Engineer: What surface does the binder cover on the target, competence protein ComFB from Anaerovibrio?

The target sequence is MVDIMAGKLTSDMLKDLTVTNVMEMVVDEQFPIVMQKFPGACCCTQCLSDIKALALNNLKPHYVSSDRGNLFERINTSDMMVKVDVLRAMTEAAEKVTRNPRHE

The starting minibinder is SDVNAILLDLAIEQFSEWQRDILKEIIALEEELDDGDDDDDDDARYLRAKIRKLKRMRDRDSRDFLRFLRRLRS

This is the structural model for those sequences.
């Protein structure tokens, strides 16, 4: 089959792409244990979103072309130093946002 | 700083959990290898390679983690 889509990309083709940032999955996994260390933290959607965004912006992204379900098992055995880096970024983000929340 | 103290506590807890999870995985693969029918088949070779990779990762990451702890405490 000739790949006739090389020059005729459509927006519907982009919806079918599976690109996942593995670091986002690790952040989501670590989120509850990090927040346990900040008992005074606001857990509203804005504050949690600010913490997640700030943490991800301070991590080197790791994009792969696999769906999220397939990656779930691989994350559980991920490199320990990746987990440490995520813990660092999240702890710094949680401290900053908790100190100066943007919610009303 | 308070951030470094929190990070140290979280990292040590996660390292302990990670060590247990890696050990469990290695043991499960070794049991699967022992239950196999033929040491020379492709499945046995795949399992042995996977076990070696996990052991190398465990050893490397443990060394890196200890180095991280020394830097964080200094």
């Amino acid at each position: 089959m000739v790949d006739i889509m090389a020059g005729k990309l459509t927006s519907d083709m982009l919806k079918d792409l599976t690109v996942t940032n593995v670091m986002e999955m690790v952040v989501d996994e670590q989120f509850p244990i990090v927040m346990q260390k900040f008992p005074g933290a606001c857990c509203c959607t804005q504050c949690l979103s600010d913490i997640k965004a700030l943490a991800l912006n301070n991590l080197k992204p790791h994009y792969v072309s696999s769906d999220r379900g397939n990656l779930f098992e691989r994350i559980n055995t991920s490199d320990m130093m990746v987990k440490v880096d995520v813990l660092r970024a999240m702890t710094e983000a949680a401290e900053k946002v908790t100190r100066n929340p943007r919610h009303e | 700083s308070d951030v470094n103290a929190i990070l140290l506590d979280l990292a040590i807890e996660q390292f302990s959990e990670w060590q247990r999870d890696i050990l469990k995985e290695i043991i499960a693969l070794e049991e699967e290898l022992d239950d196999g029918d033929d040491d020379d088949d492709d499945d046995a070779r795949y399992l042995r390679a996977k076990i070696r990779k996990l052991k190398r990762m465990r050893d490397r990451d443990s060394r890196d983690f200890l180095r991280f702890l020394r830097r964080l405490r200094s």

Analyst: A largely helical face. The binder's first helix lies against target I33, V34, K37 and L87, and its second against D79, M80, M81 and V84. All structures and binding outcomes here are computed, not measured.

Engineer: What does K50->A/K53->Y/D61->N in the binder do to binding?

Analyst: It strengthens predicted binding, so this mutant becomes the parent sequence. Neither lysine has a steady contact, whereas A50 meets target L71 and I75, and Y53 meets I75. N61 stays against target M80 and removes a negative charge near D79. Added nonpolar contact and less repulsion may both help, but the binder also shifts, and no single substitution can take the credit.

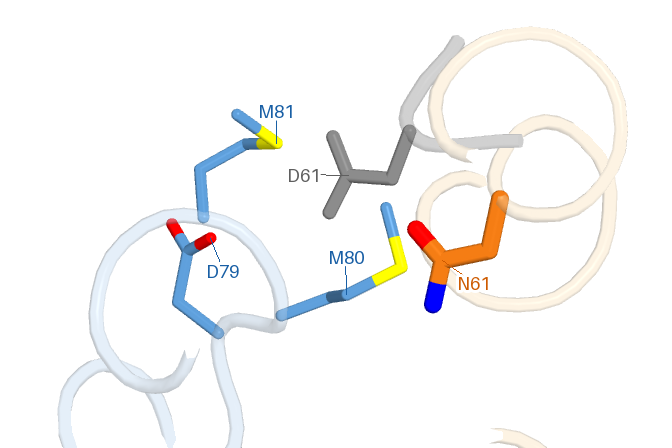
D61->N beside target D79, M80 and M81, with the old side chain gray, the new one orange and target residues blue. These views use one predicted model apiece and draw its polar contacts as dashes; the description keeps to bonds found in a majority of the models.

Engineer: Relative to that parent sequence, is A11->V/E25->M a tighter or a looser binder?

Analyst: Tighter, as predicted, and both substitutions carry forward. A11 grazes target L87, while the larger V11 also brushes M80 and V84. M25 gives up a salt bridge to target R74 and only skims S78. Elsewhere, binder L7 gains target V84 and Y46 gains L71. Better nonpolar packing may outweigh the lost bridge.

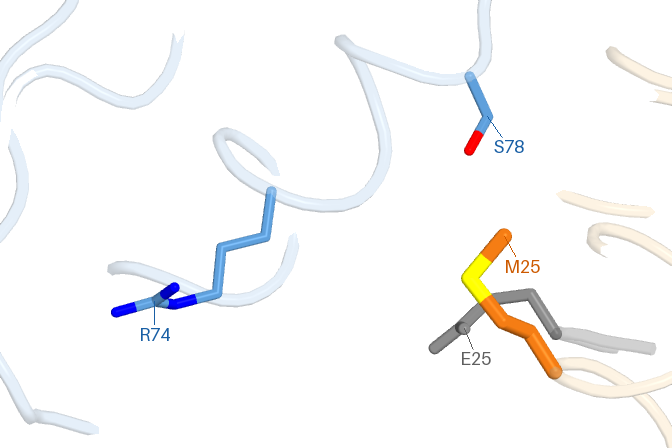
E25->M with target R74 and S78.

Engineer: Is Q14->N/D43->S deleterious to binding?

Analyst: No, it is predicted to be neutral, and the parent sequence stays. The shorter N14 still reaches target I33. S43 drops the salt bridge to target R68, which therefore seems dispensable.

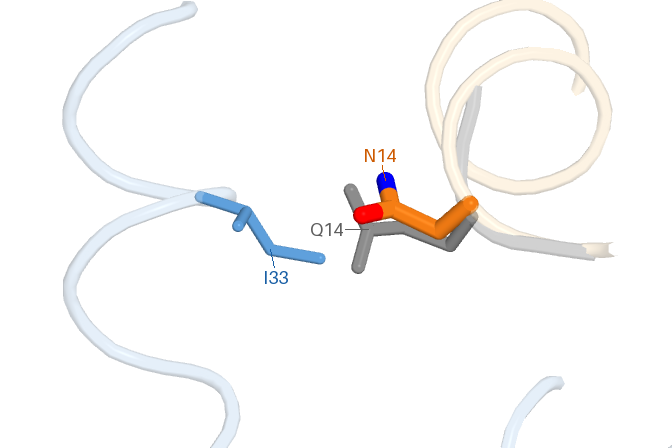
Q14->N next to target I33.

Engineer: Does W18->N/Y53->K help or hurt?

Analyst: It hurts, by prediction. W18 lies against target M80, K83 and L87. N18 adds hydrogen bonds to K83 and the S78 backbone but no longer reaches L87. K53 keeps target F72 and I75 while losing its hold on N76. The new polar bonds probably cannot replace a broad aromatic surface, though either substitution could be responsible.

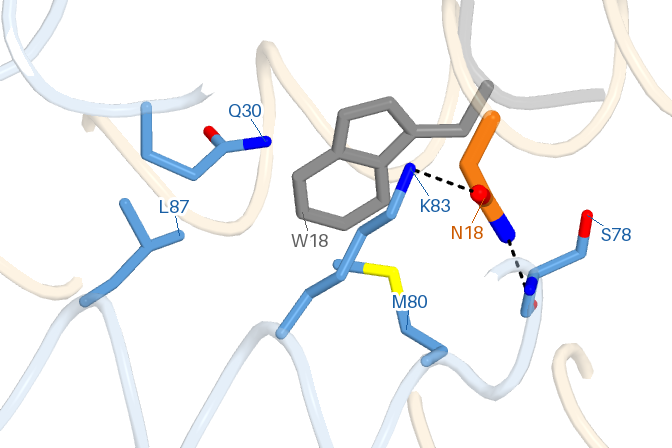
W18->N among target Q30, S78, M80, K83 and L87.

Engineer: Is binding lost with V3->L/W18->N/M57->L?

Analyst: Yes, predicted binding declines. L3 trades target T91 and E92 for F38 and E95, and L57 keeps S78 and D79 but leaves I75. N18 again forms hydrogen bonds and loses L87. Since it is common to both weakened mutants, it is the leading suspect.

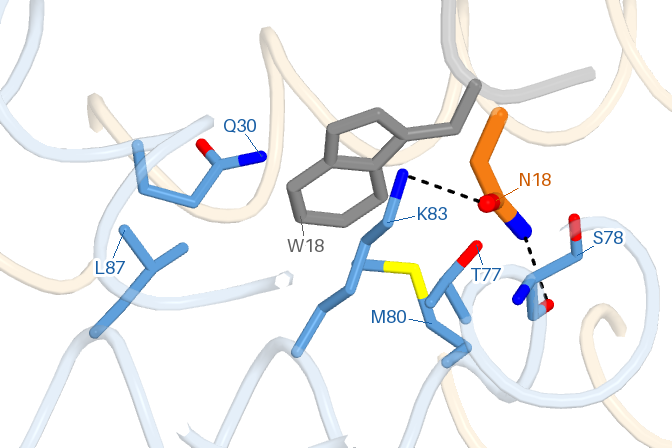
W18->N with target Q30, T77, S78, M80, K83 and L87.

Engineer: Would L7->F/L54->I/D64->N be a stronger or a weaker candidate?

Analyst: Neither; it seems equivalent in the model. F7 covers target V84, L87 and R88 just as leucine does, and I54 keeps I75. N64 stays on target M81 and removes a like charge near D79, without a net benefit.

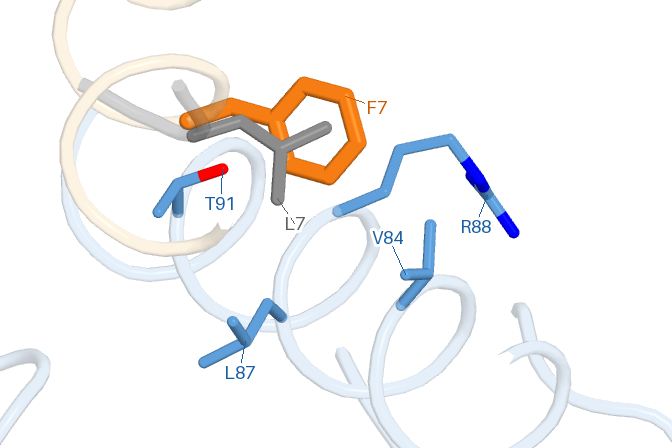
L7->F against target V84, L87, R88 and T91.

Engineer: What does I6->Q/Y46->W/F65->W do?

Analyst: It weakens predicted binding. Q6 keeps target K37 and F38 but loses T91. W46 still touches target R68, L71 and F72, without tyrosine's hydrogen bond to the R68 backbone, and W65 stays on M80. Binder A50 and Y53 both lose F72. Polarity at position 6 or the bulk of the tryptophans could be the cause.

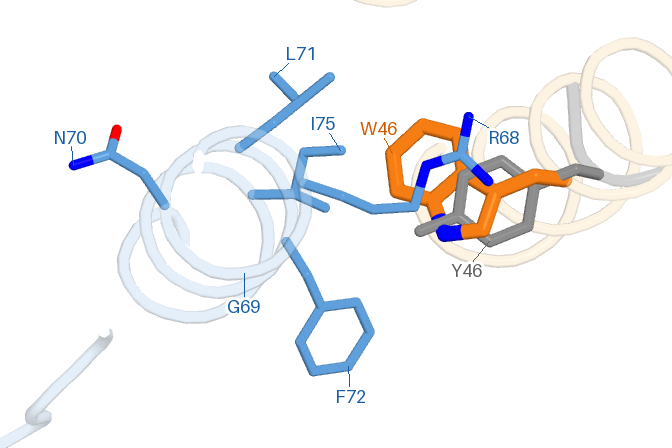
Y46->W beside target R68, G69, N70, L71, F72 and I75.

Engineer: Is Y53->L/M57->L tighter or looser than the parent sequence?

Analyst: Neither; predicted affinity matches it. L53 keeps target F72 and I75 without the hydrogen bond to N76, and L57 retains methionine's partners, I75, S78 and D79. Nonpolar coverage appears sufficient here.

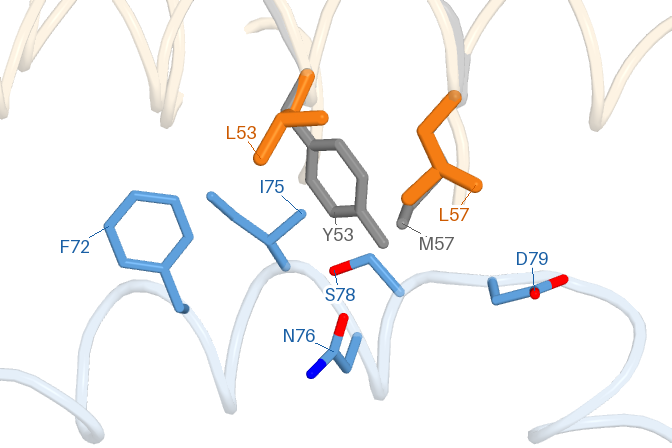
M57->L and Y53->L with target F72, I75, N76, S78 and D79.

Engineer: Is R60->A/F65->Y deleterious?

Analyst: No, the computed effect is neutral. A60 gives up the salt bridge to target D79, while Y65 rests on M80 as phenylalanine does. This charge pair also seems to add little, perhaps because water competes for both partners.

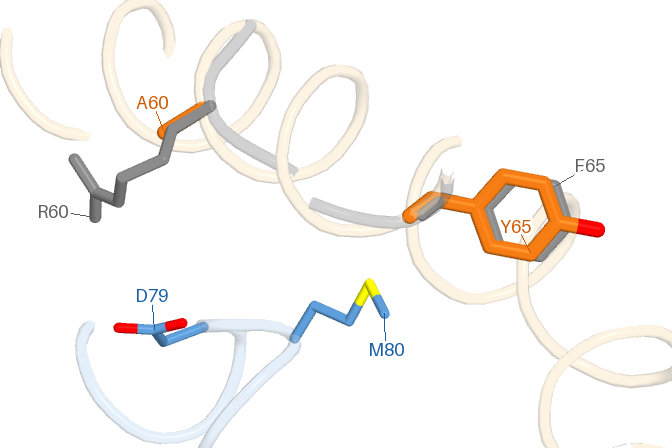
F65->Y and R60->A near target D79 and M80.

Engineer: Does L7->F/M57->T help or hurt?

Analyst: Neither, in the prediction. F7 again preserves the contacts with target V84, L87 and R88. The smaller T57 retains only S78, and binder Y53 loses target N76, so methionine's full reach looks unnecessary.

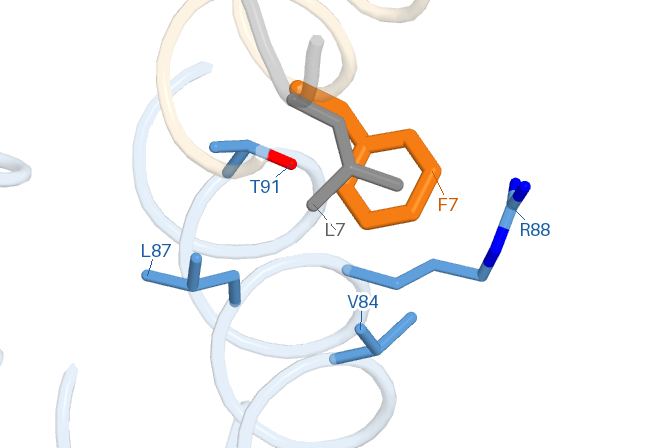
L7->F alongside target V84, L87, R88 and T91.

Engineer: Is binding lost with D9->N/R60->Y?

Analyst: No, it is predicted to be preserved. Position 9 only grazes target K37 with either side chain. Y60 finds no steady partner, and the bridge to target D79 again disappears without evident cost.

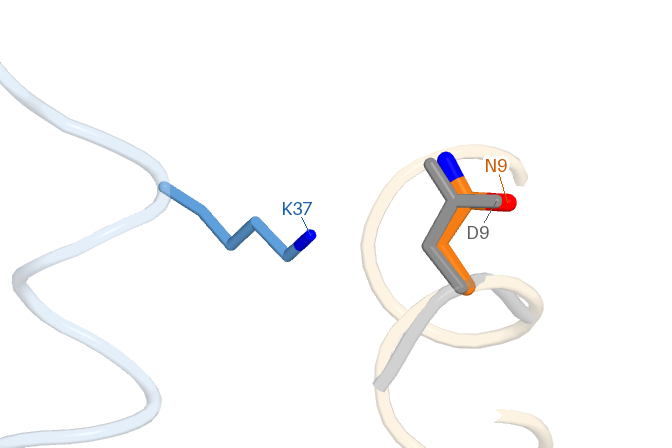
D9->N near target K37.

Engineer: Would L29->F/Y46->E/M57->L be stronger or weaker?

Analyst: It looks equivalent in the model. F29 reaches target L71, where leucine has no steady contact. E46 loses L71 and its backbone hydrogen bond but keeps F72 and forms a salt bridge with target R68, as binder D43 loses its own. L57 leaves target I75. These gains and losses may cancel.

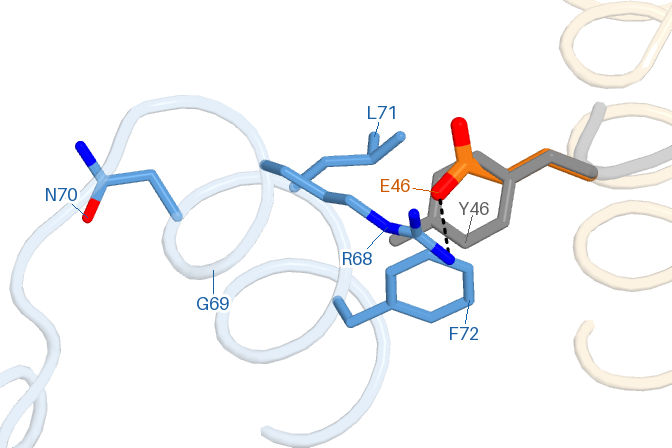
Y46->E with target R68, G69, N70, L71 and F72.

Engineer: What does V3->L/M57->L do to binding?

Analyst: Nothing notable; predicted binding holds steady. L3 leaves target T91, keeps E92 and adds F38 and E95, while L57 keeps methionine's contacts. The weaker V3->L/W18->N/M57->L mutant differs from this one only at position 18, which pins that decline on replacing the tryptophan.

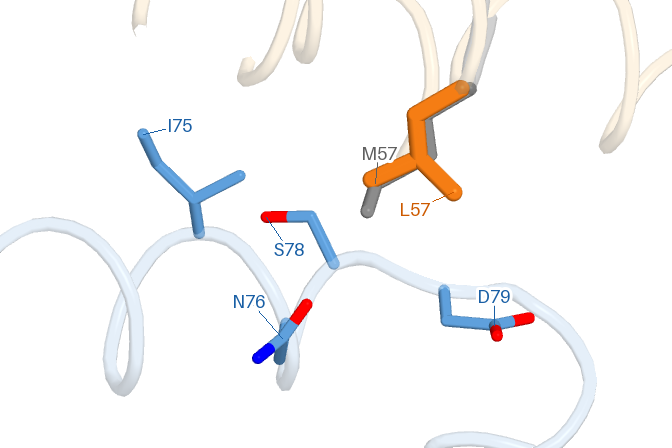
M57->L beside target I75, N76, S78 and D79.

Engineer: Is Y53->L/M57->W tighter or looser?

Analyst: Neither; computed affinity is about that of the parent sequence. L53 loses the hydrogen bond to target N76, and W57 makes one while still covering I75, S78 and D79. Binder R60 loses its salt bridge. Position 57 apparently accepts a wide range of sizes.

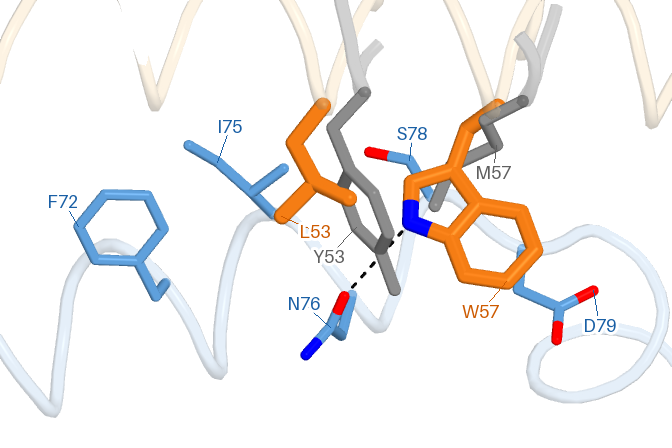
M57->W and Y53->L with target F72, I75, N76, S78 and D79.

Engineer: Is W18->S/I22->H/M57->Q deleterious?

Analyst: Yes, and the predicted loss is large. None of the new side chains holds a steady contact. W18's packing on target M80, K83 and L87 disappears, along with I22's on S78 and M57's on I75, S78 and D79. Making all three more polar probably undoes the middle of the interface, though their shares cannot be separated.

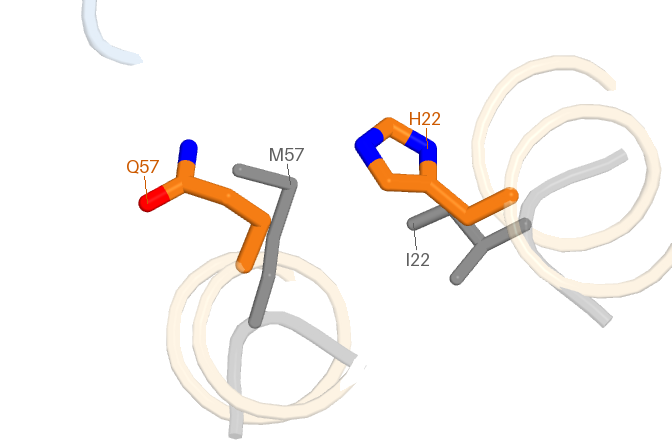
M57->Q and I22->H, with the old binder overlaid on the new pose and no target residue near enough to draw.

Engineer: Does L7->A/D9->N/N61->T help or hurt?

Analyst: It is predicted to hurt. A7 loses target V84 and L87 and only brushes R88 and T91. T61 forfeits asparagine's hydrogen bonds to the target's S78 and M80 backbone and just skims M80. N9 loses a faint contact with K37, but that substitution is tolerated alongside R60->Y, so positions 7 and 61 are likelier causes.

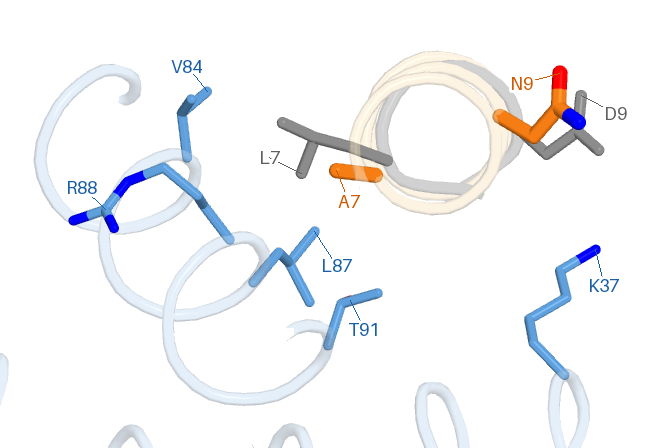
L7->A and D9->N with target K37, V84, L87, R88 and T91.

Engineer: Which design is best overall?

Analyst: The parent sequence carrying A11->V/E25->M/K50->A/K53->Y/D61->N. It is predicted to bind far better than the start, with a confidently modelled interface.

Its sequence is SDVNAILLDLVIEQFSEWQRDILKMIIALEEELDDGDDDDDDDARYLRAAIRYLKRMRDRNSRDFLRFLRRLRS

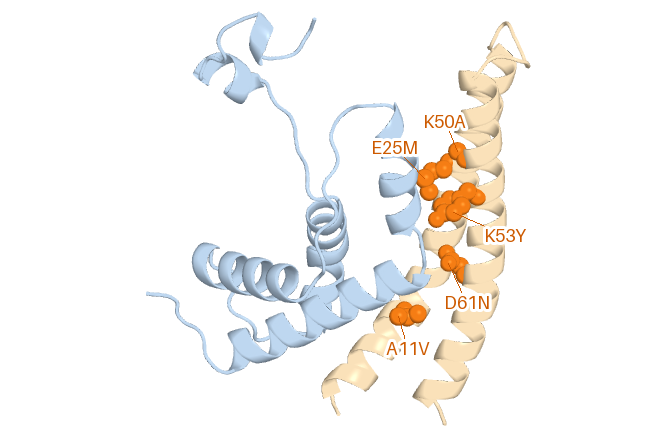
The final complex, with the target pale blue, the binder pale orange and side chains that differ from the start as orange spheres.

Engineer: What does this target want from a binder?

Analyst: The predictions favor nonpolar coverage from both helices. The clearest preference is for binder W18 against target M80, K83 and L87. Leucine or phenylalanine suits position 7 over target V84, L87 and R88, while binder I6 and L10 cover the area around target K37.

On the second helix, tyrosine or leucine at 53 covers target F72 and I75, and methionine, leucine, threonine or tryptophan fits at 57. Asparagine at 61 bonds to the target backbone without setting a negative charge beside D79, and phenylalanine or tyrosine at 65 rests on M80. Binder V11, M25 and A50 are worth keeping, although their benefits appear only in combination. The salt bridges from binder D43 and R60 look optional.

Above all, the predictions argue against a small polar residue at 18. Less certainly, since each comes with other substitutions, they disfavor alanine at 7, threonine at 61, polar replacements at both 22 and 57, and glutamine at 6 combined with tryptophans at 46 and 65.